How do you get an antibody to grip a surface that mixes small, greasy side chains with exposed loop backbone and charged residues, each asking for a different kind of partner? That is the problem posed by this site on a DNA replication complex GINS family protein from an unclassified Thermococcus (the sequence may cover only one domain). All structures here are computed, and so is every verdict on whether binding rises, falls or stays put.

Target: MSEPFVPVKFLVSVGDYKEGMMYLIEPEVAKVLWTVGAVEVIDEIGKMVGEVDRAVMEEKESEPLTELPKNLYERAEFWIWYTEEYIRRNSRRAPVDDINVRLAKLANLKKKLRTLRAIRLRKILTTAMLRPHSDGILARLTPEEAEVYEYLSTVVERWLG

Starting Fv: VH: DVQLQQSGAELVRPGASVKLSCKASGYTSTDYAFHWVKQTPVHGLEWIGAIIKEPGILAYSQKFKGKATKTADKSSSTAYMELRSLTSEDSAVYYCTISGFNDYYIAYWGQGTLVTVSS VL: DIVMTQSPKSMSMSVGERVTLSCKASENINGGISWYQQKPEQSPKLLIYGDSDRHTGVPDRFTGSGSATDFTLTLSSVQAEDLADYYCGQDYRLRKTFGAGTKLELK

Predicted structure:
């Protein structure tokens, strides 16, 4: 179960969550509850774009990998999912201007996220070449990045043999 | 396509409890929400609550809190609703209904279960 | 709760006449409305969802339309088998709410 980072307002009582109240809930639960109309999601894609942008800037200015904000990729992926689903469901009835604003924010988030992943990948590749299977990098990697690093470390060791 | 088979009519005394069942058949492996709806001549159609199959989330109307307890078999083509402390105001037809995970409208209704509470 | 207000309460018609039923939501429901037909001793049957989309097998004479809060079900030519109670209900939220119904009767 992921950490609860999705801000929602309950439109109906669900378990211990009370109608009319706001909570942070896990993204897996938020997806289900929003899909069925039990919650209103408090849209934070704009804040997410700002967070990723700052992470990109810090990563560019640092030689070693930076410590990313907690769960950054997971949170970004939730806001991508939410915005894509919102557009899919509301494209027929929502004002065109609202849809266009959401599309622009979505494109911006995806672009900045791709940039961040690319900068960090270059640093991961360099570390795998110079210090394969090092424990020193692991604290700064996401779980997904750690898997990539270990794979690349294996490839480097086989090549240099 | 989807068929909802509800348990049979119930004739019960005030103060008793009754457990209603609803079995879905003919549906695909998509996730579904089971809803329970009460129908009386006086109040019409009233939503009681829902069970969202995955991950087993229970939603309820405050009007029916404490009156109705909803459960589902985990595997689960069958939903249950227990009505407690029955009074004459609980006499009604109770429907189970189903909506798809991505189709939030109610497409399918069971045949209804008549509950009669008589002294 | 989103209150669904149906009108009229009942209507007497001759076969072949055009019928329009109204349903008003207490707030914007983004077209998340369904219409149901219920014949005596039967469960409700879905006719229209998403304000205007016909459910499978529903005749073309049934037409749904509406705006943010004001919705209609139109029957272009009433037939004897259409005599029933008709309900609207909102699907915008998980908690479903329904109108009080309109009874369609034969003159």
């Amino acid at each position: 179960m992921s950490e609860p980072f999705v801000p929602v307002k309950f439109l109906v009582s669900v378990g211990d969550y009370k109608e009319g109240m706001m909570y942070l809930i896990e993204p897996e639960v938020a997806k289900v509850l929003w899909t069925v109309g039990a919650v209103e999601v408090i849209d934070e894609i704009g804040k997410m774009v700002g967070e990723v942008d700052r992470a990109v800037m810090e990563e560019k200015e640092s030689e070693p990998l930076t410590e990313l904000p907690k769960n950054l990729y997971e949170r970004a992926e939730f806001w991508i999912w939410y915005t894509e689903e919102y557009i899919r469901r509301n494209s027929r009835r929502a004002p065109v201007d609202d849809i266009n604003v959401r599309l622009a924010k979505l494109a911006n988030l995806k672009k900045k996220l791709r940039t961040l992943r690319a900068i960090r990948l270059r640093k991961i590749l360099t570390t795998a070449m110079l210090r394969p299977h090092s424990d020193g990098i692991l604290a700064r990697l996401t779980p997904e990045e750690a898997e990539v690093y270990e794979y690349l470390s294996t490839v480097v060791e086989r090549w240099l043999g | 396509d989807v068929q909802l088979q509800q348990s049979g009519a119930e004739l019960v005394r005030p103060g008793a409890s009754v457990k209603l069942s609803c079995k879905a058949s003919g549906y695909t492996s998509t996730d579904y929400a089971f809803h329970w709806v009460k129908q009386t001549p006086v109040h019409g159609l009233e939503w009681i609550g829902a069970i969202i199959k995955e991950p087993g989330i229970l939603a309820y109307s405050q009007k029916f809190k404490g009156k109705a307890t909803k459960t589902a078999d985990k595997s689960s083509s069958t939903a249950y609703m227990e009505l407690r402390s029955l009074t004459s105001e609980d006499s009604a037809v109770y429907y189970c209904t189903i909506s798809g995970f991505n189709d939030y409208y109610i497409a399918y209704w069971g045949q209804g279960t008549l509950v009669t509470v008589s002294s | 709760d989103i209150v669904m207000t149906q009108s009229p309460k009942s209507m007497s018609m001759s076969v072949g006449e055009r019928v329009t039923l109204s349903c008003k939501a207490s707030e914007n429901i983004n077209g998340g409305i369904s219409w149901y037909q219920q014949k005596p001793e039967q469960s409700p049957k879905l006719l229209i969802y998403g304000d205007s989309d016909r459910h499978t097998g529903v005749p073309d004479r049934f037409t749904g339309s509406g705006s943010a809060t004001d919705f209609t079900l139109t029957l272009s030519s009433v037939q004897a088998e259409d005599l029933a109670d008709y309900y609207c209900g909102q699907d915008y939220r998980l908690r479903k709410t329904f109108g009080a119904g309109t009874k369609l009767e034969l003159k």

HC and LC mark the antibody's heavy and light chains, each numbered sequentially, and residues without a chain label belong to the target. Each candidate is built on the current lead, initially the starting Fv, and compared with it.

The first candidate is LC L94->V + R95->L, in CDR-L3. LC L94 packs against V12, V36 and A38 and makes a backbone hydrogen bond with G37, while LC R95 lies against V12 and forms a salt bridge with E19. Engineered into the current lead, the pair is predicted to loosen binding and is dropped. No reliable bound arrangement emerges, so there are no new contacts to inspect. Shortening a well-surrounded leucine while removing a charge partner may cost too much, but the effects can't be separated.

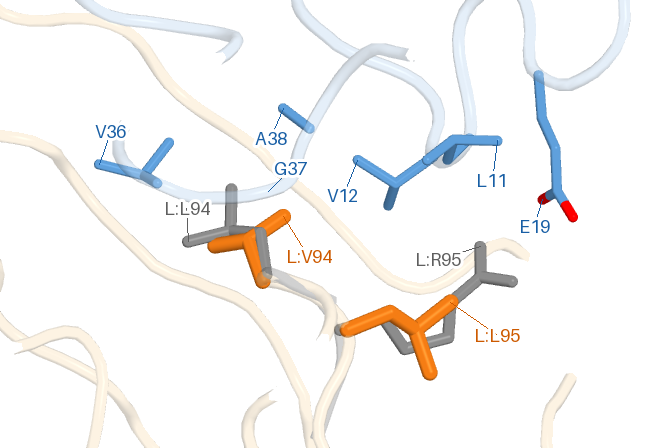
LC L94->V + R95->L near L11, V12, E19, V36, G37 and A38, with old side chains in gray, new ones in orange and target residues in blue. Dashes in these pictures mark polar contacts in a single prediction; the text follows the consensus of the predictions, so the two can differ.

HC I52->Y changes a CDR-H2 residue that rests on V36. Versus the current lead, it is predicted to bind worse, so isoleucine stays. Again the model can't place the antibody with confidence. My inference is that a large ring with a hydroxyl doesn't fit this space beside the target helix.

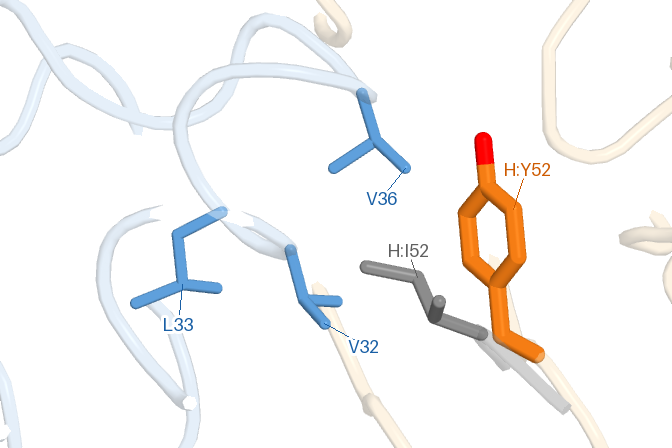
HC I52->Y with V32, L33 and V36.

HC P55->L replaces a CDR-H2 proline that only grazes V32. It is likely beneficial for binding, and becomes the current lead. The leucine packs on V32 and L33, and HC E54 now meets V32, although HC I57 loses L33. A longer nonpolar side chain probably covers helix surface that the compact proline ring can't reach.

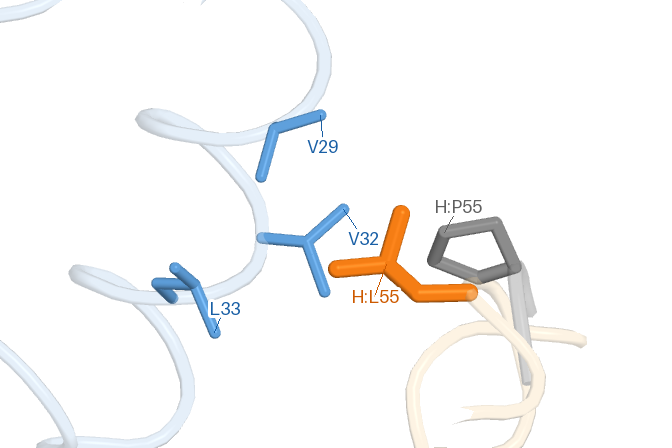
HC P55->L with V29, V32 and L33.

HC L58->E alters a residue whose contact is a backbone-to-backbone hydrogen bond with G15. With glutamate present, the antibody's hold is expected to tighten, and the mutation is kept. The backbone bond survives, HC Y60 gains packing on G15 and LC L94 on G37, and HC E54 slips off V32. The glutamate side chain finds no partner, so the contacts don't really explain the gain. An exposed position may simply suit a charge better.

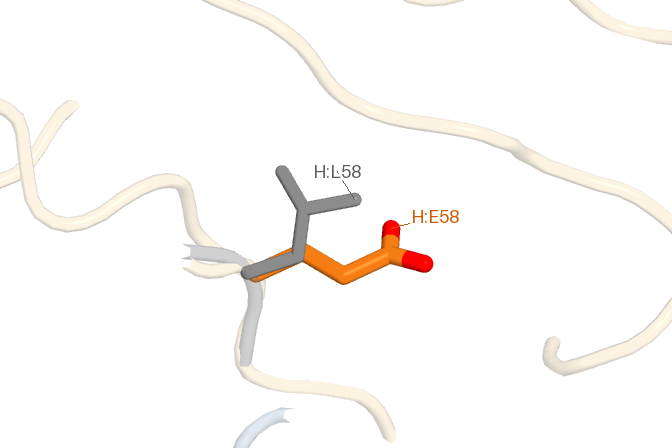
HC L58->E, with no target residue close enough to draw.

Next comes HC I57->M + F101->Y + Y104->I. In the current lead, HC I57 packs on V14, HC F101 on T35, and HC Y104 both packs and hydrogen bonds with R89. The variant's predicted affinity increases, and all three mutations carry forward. HC M57 reaches Y17 as well as V14, HC I104 turns to V36 and G37, and HC Y101 has no stable contact. Broader nonpolar coverage plausibly outweighs losing R89, though no single mutation can claim the credit.

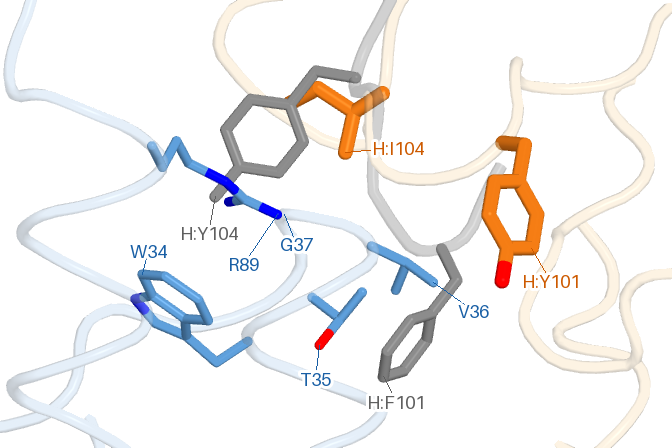
HC Y104->I + F101->Y with W34, T35, V36, G37 and R89.

LC G32->D puts an acid at a CDR-L1 position with no lasting target contact. In the model it preserves binding, and the current lead is unchanged. The aspartate finds no steady partner either. R89 is in the neighborhood, but a nearby opposite charge doesn't guarantee a salt bridge.

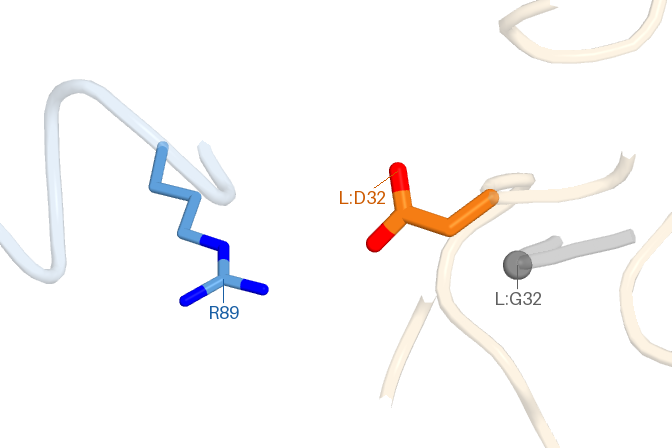
LC G32->D with R89.

LC G50->A + D51->A changes two CDR-L2 residues that hold R93, the glycine by a backbone hydrogen bond and the aspartate by a salt bridge. Against the current lead, the pair is computed to bind about equally well and isn't adopted. LC A50 just brushes R93, LC A51 makes no steady contact, and LC N30 loses a hydrogen bond to N90. These polar contacts probably add little net energy, since water can satisfy exposed charges nearly as well.

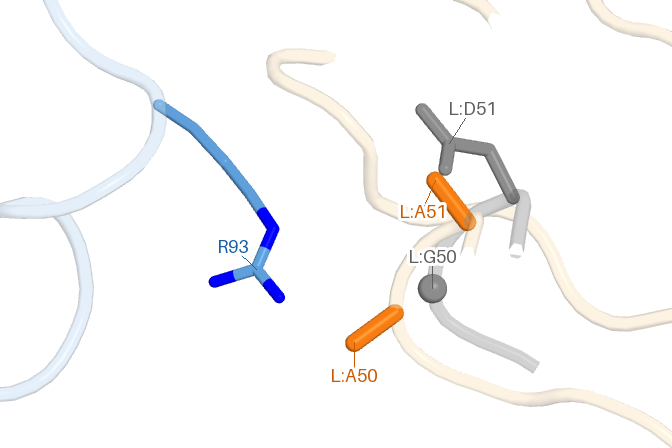
LC G50->A + D51->A with R93.

LC L94->I swaps isomers at the residue nestled among V12, V36, G37 and A38. This is likely neutral for binding, so leucine remains. Isoleucine keeps the same packing and the backbone bond to G37. The spot apparently tolerates different branching when size and hydrophobicity are retained.

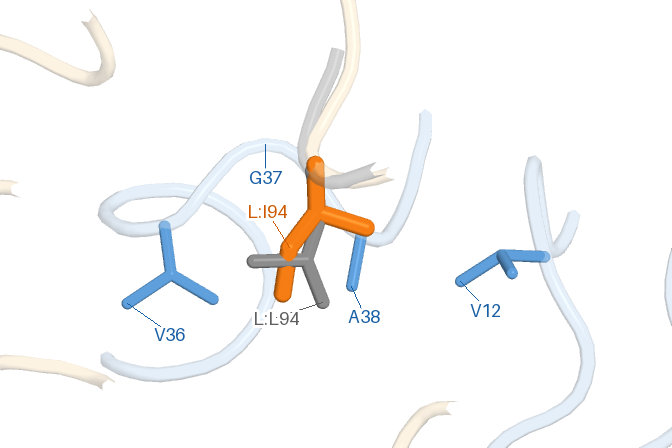
LC L94->I with V12, V36, G37 and A38.

LC R95->K changes the arginine that lies on V12 and pairs with E19. With lysine there, the grip should hold, and the current lead stands. Lysine keeps the V12 packing without the salt bridge, while HC Y101 picks up T35. That particular bridge looks dispensable, although positive charge near E19 could still matter.

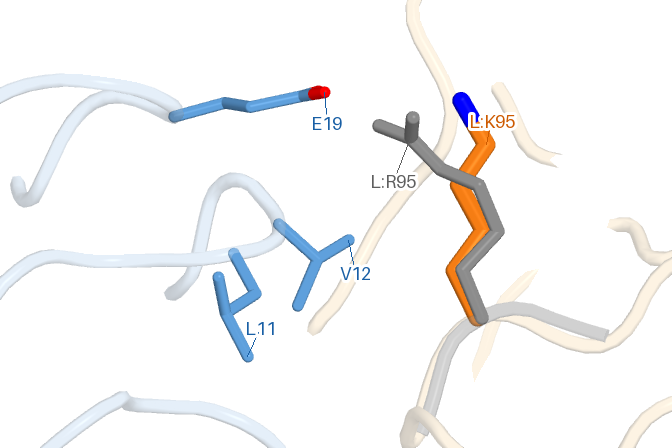
LC R95->K with L11, V12 and E19.

HC I104->V trims the CDR-H3 residue that covers V36 and G37. Predicted affinity is maintained, and isoleucine stays. Valine still packs on V36 but no longer on G37, and LC S52 gains a hydrogen bond to R92. Covering V36 may be the more useful part of this position's job.

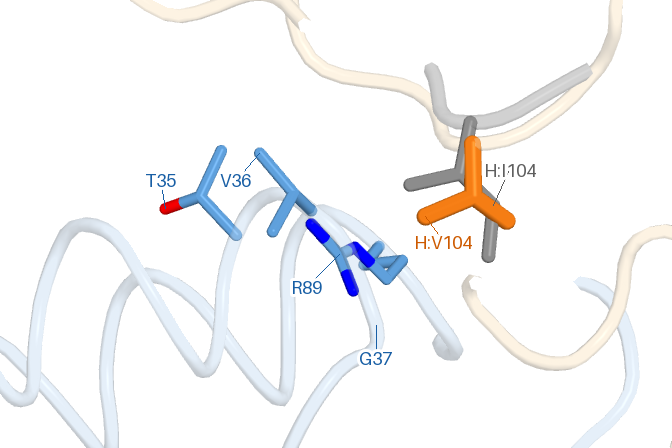
HC I104->V with T35, V36, G37 and R89.

LC D53->S removes the CDR-L2 acid that forms a salt bridge with R92. Built into the current lead, it leaves modelled binding about the same and isn't carried forward. Serine has no stable contact, and HC Y101 gains T35. As with R93, an ion pair at this edge seems to be worth little.

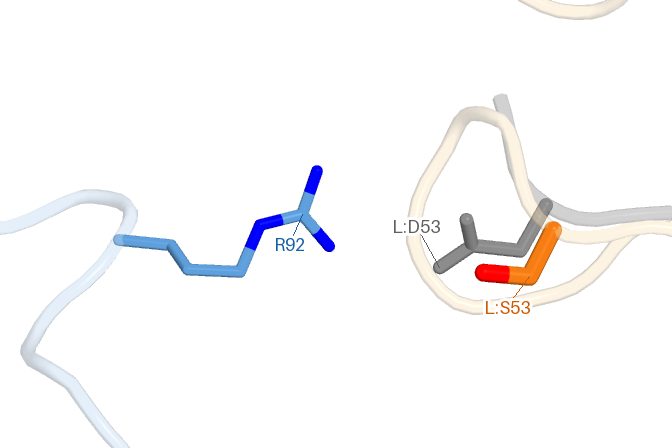
LC D53->S with R92.

HC I52->L + E54->S changes a residue packed on V36 and one that only skims V32. Versus the current lead, the pair is predicted to bind equally well, so neither is kept. HC L52 lightly touches L33, HC S54 makes no steady contact, and LC L94 loses its packing on G37. Set beside the tyrosine result, this suggests HC 52 is more sensitive to bulk or polarity than to its exact contact with V36.

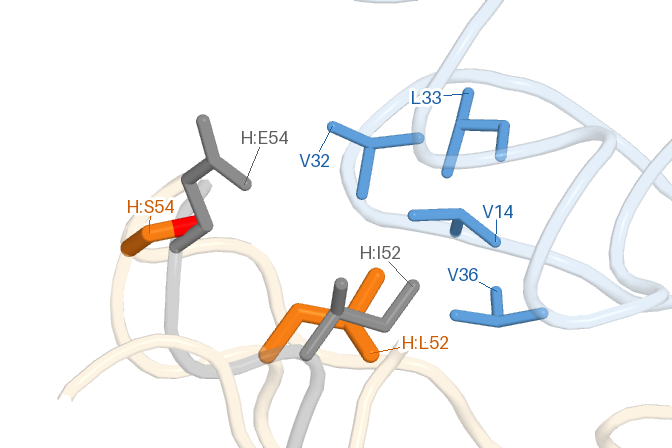
HC I52->L + E54->S with V14, V32, L33 and V36.

HC L55->A + LC D51->N + LC R95->Y spans both chains. HC L55 now covers V29, V32 and L33, LC D51 pairs with R93, and LC R95 contacts V12 and E19. The combination is likely detrimental to binding and is discarded. HC A55 hardly reaches V32, LC N51 has no steady contact, and LC Y95 keeps only V12. Hydrogen bonds to G15, N90 and R93 also go, and new HC D103 salt bridges to R89 and R93 don't make up the loss. I suspect the missing leucine, given its earlier benefit, but the loss of charge at LC 95 could contribute too.

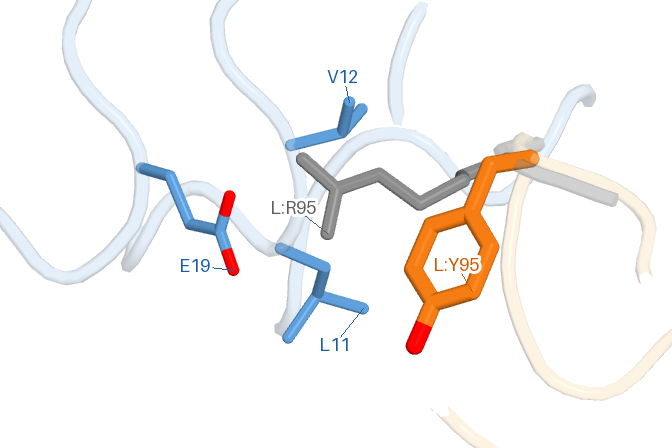
LC R95->Y with L11, V12 and E19.

HC A59->L enlarges a residue in light contact with V12, S13 and V14. With leucine present, the hold is expected to loosen, so alanine stays. The leucine packs on V12, but HC W47 loses V12, and the backbone bonds from HC E58 to G15 and HC Y60 to S13 disappear. New contacts with V36 and R89 elsewhere don't compensate. The extra bulk probably wedges apart two backbones that need to lie close together.

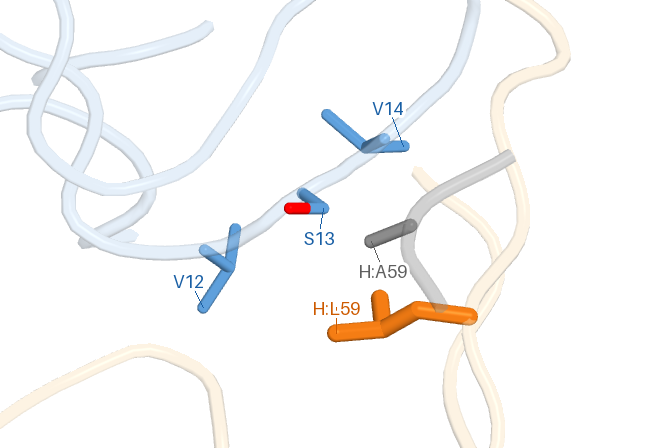
HC A59->L with V12, S13 and V14.

HC A33->V + E54->I changes a CDR-H1 alanine with no steady contact and the glutamate that skims V32. The variant's computed affinity increases, making it the current lead. HC I54 packs on V32, HC V33 brushes V36, and HC Y101 settles onto V32, T35 and V36, while HC I52 loses V36. Replacing a charge with a hydrophobe beside V32 makes chemical sense, and the earlier pair with serine there brought no gain. Still, neither mutation is tested alone.

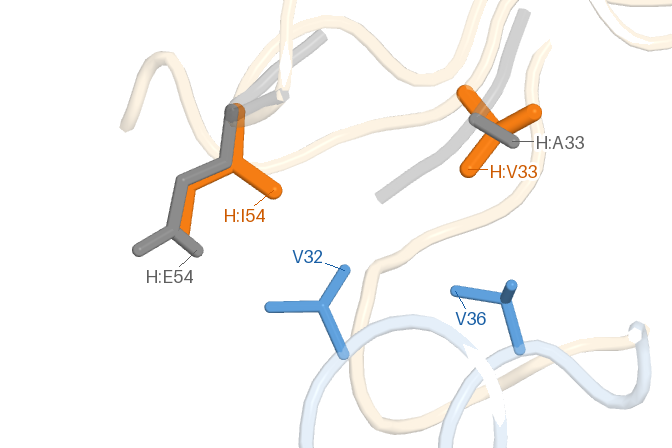
HC E54->I + A33->V with V32 and V36.

HC Y105->S + LC G32->D + LC D53->T changes three residues, none with a stable target contact in the current lead. Together they are predicted to preserve binding, and they aren't adopted. None of the replacements engages the target either, which probably explains the indifference.

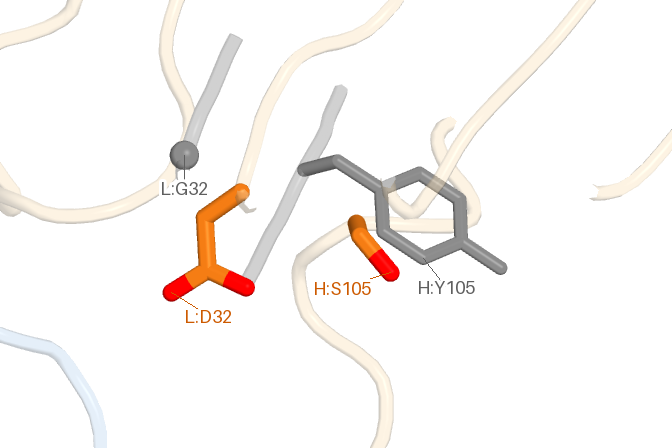
LC G32->D + HC Y105->S, with no target residue close enough to draw.

The best design overall is therefore HC A33->V + E54->I + P55->L + I57->M + L58->E + F101->Y + Y104->I, with the LC unchanged. It is predicted to bind far better than the starting Fv, and its interface is modelled with confidence.

Final Fv: VH: DVQLQQSGAELVRPGASVKLSCKASGYTSTDYVFHWVKQTPVHGLEWIGAIIKILGMEAYSQKFKGKATKTADKSSSTAYMELRSLTSEDSAVYYCTISGYNDIYIAYWGQGTLVTVSS VL: DIVMTQSPKSMSMSVGERVTLSCKASENINGGISWYQQKPEQSPKLLIYGDSDRHTGVPDRFTGSGSATDFTLTLSSVQAEDLADYYCGQDYRLRKTFGAGTKLELK

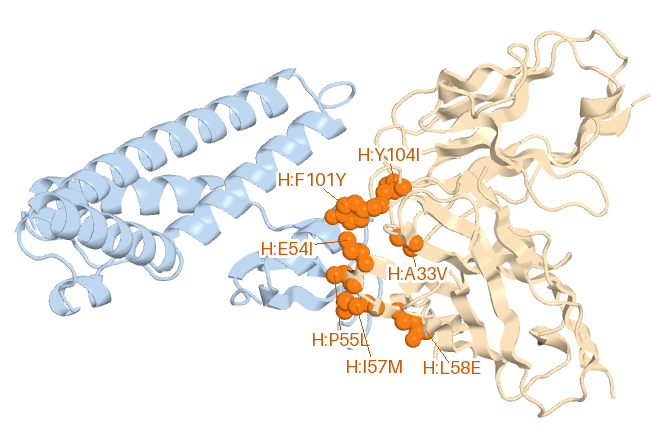
The whole final complex, with the target in pale blue, the antibody in pale orange and side chains that differ from the start as orange spheres.

So what does this target want? The predictions favor nonpolar coverage of the helical face formed by V29, V32, L33, T35 and V36. That means aliphatic side chains at HC 54, 55 and 104, with the ring of HC Y101 alongside. On the neighboring loops, they favor a leucine-sized hydrophobe at LC 94 among V12, V36 and A38, HC W47 against V12, and methionine at HC 57 reaching V14 and Y17.

They also favor intact backbone hydrogen bonds from HC 58 to G15, HC 60 to S13 and LC 94 to G37, with a small residue at HC 59 and glutamate over leucine at HC 58. Arginine or lysine is the safer choice at LC 95, since both candidates lacking that charge fare worse, albeit with other mutations present. Avoid bulk at HC 59 and tyrosine at HC 52, and be wary of shrinking HC 55. Salt bridges to R92 and R93 can each be given up with little predicted cost, so don't trade hydrophobic packing or backbone pairing to get them.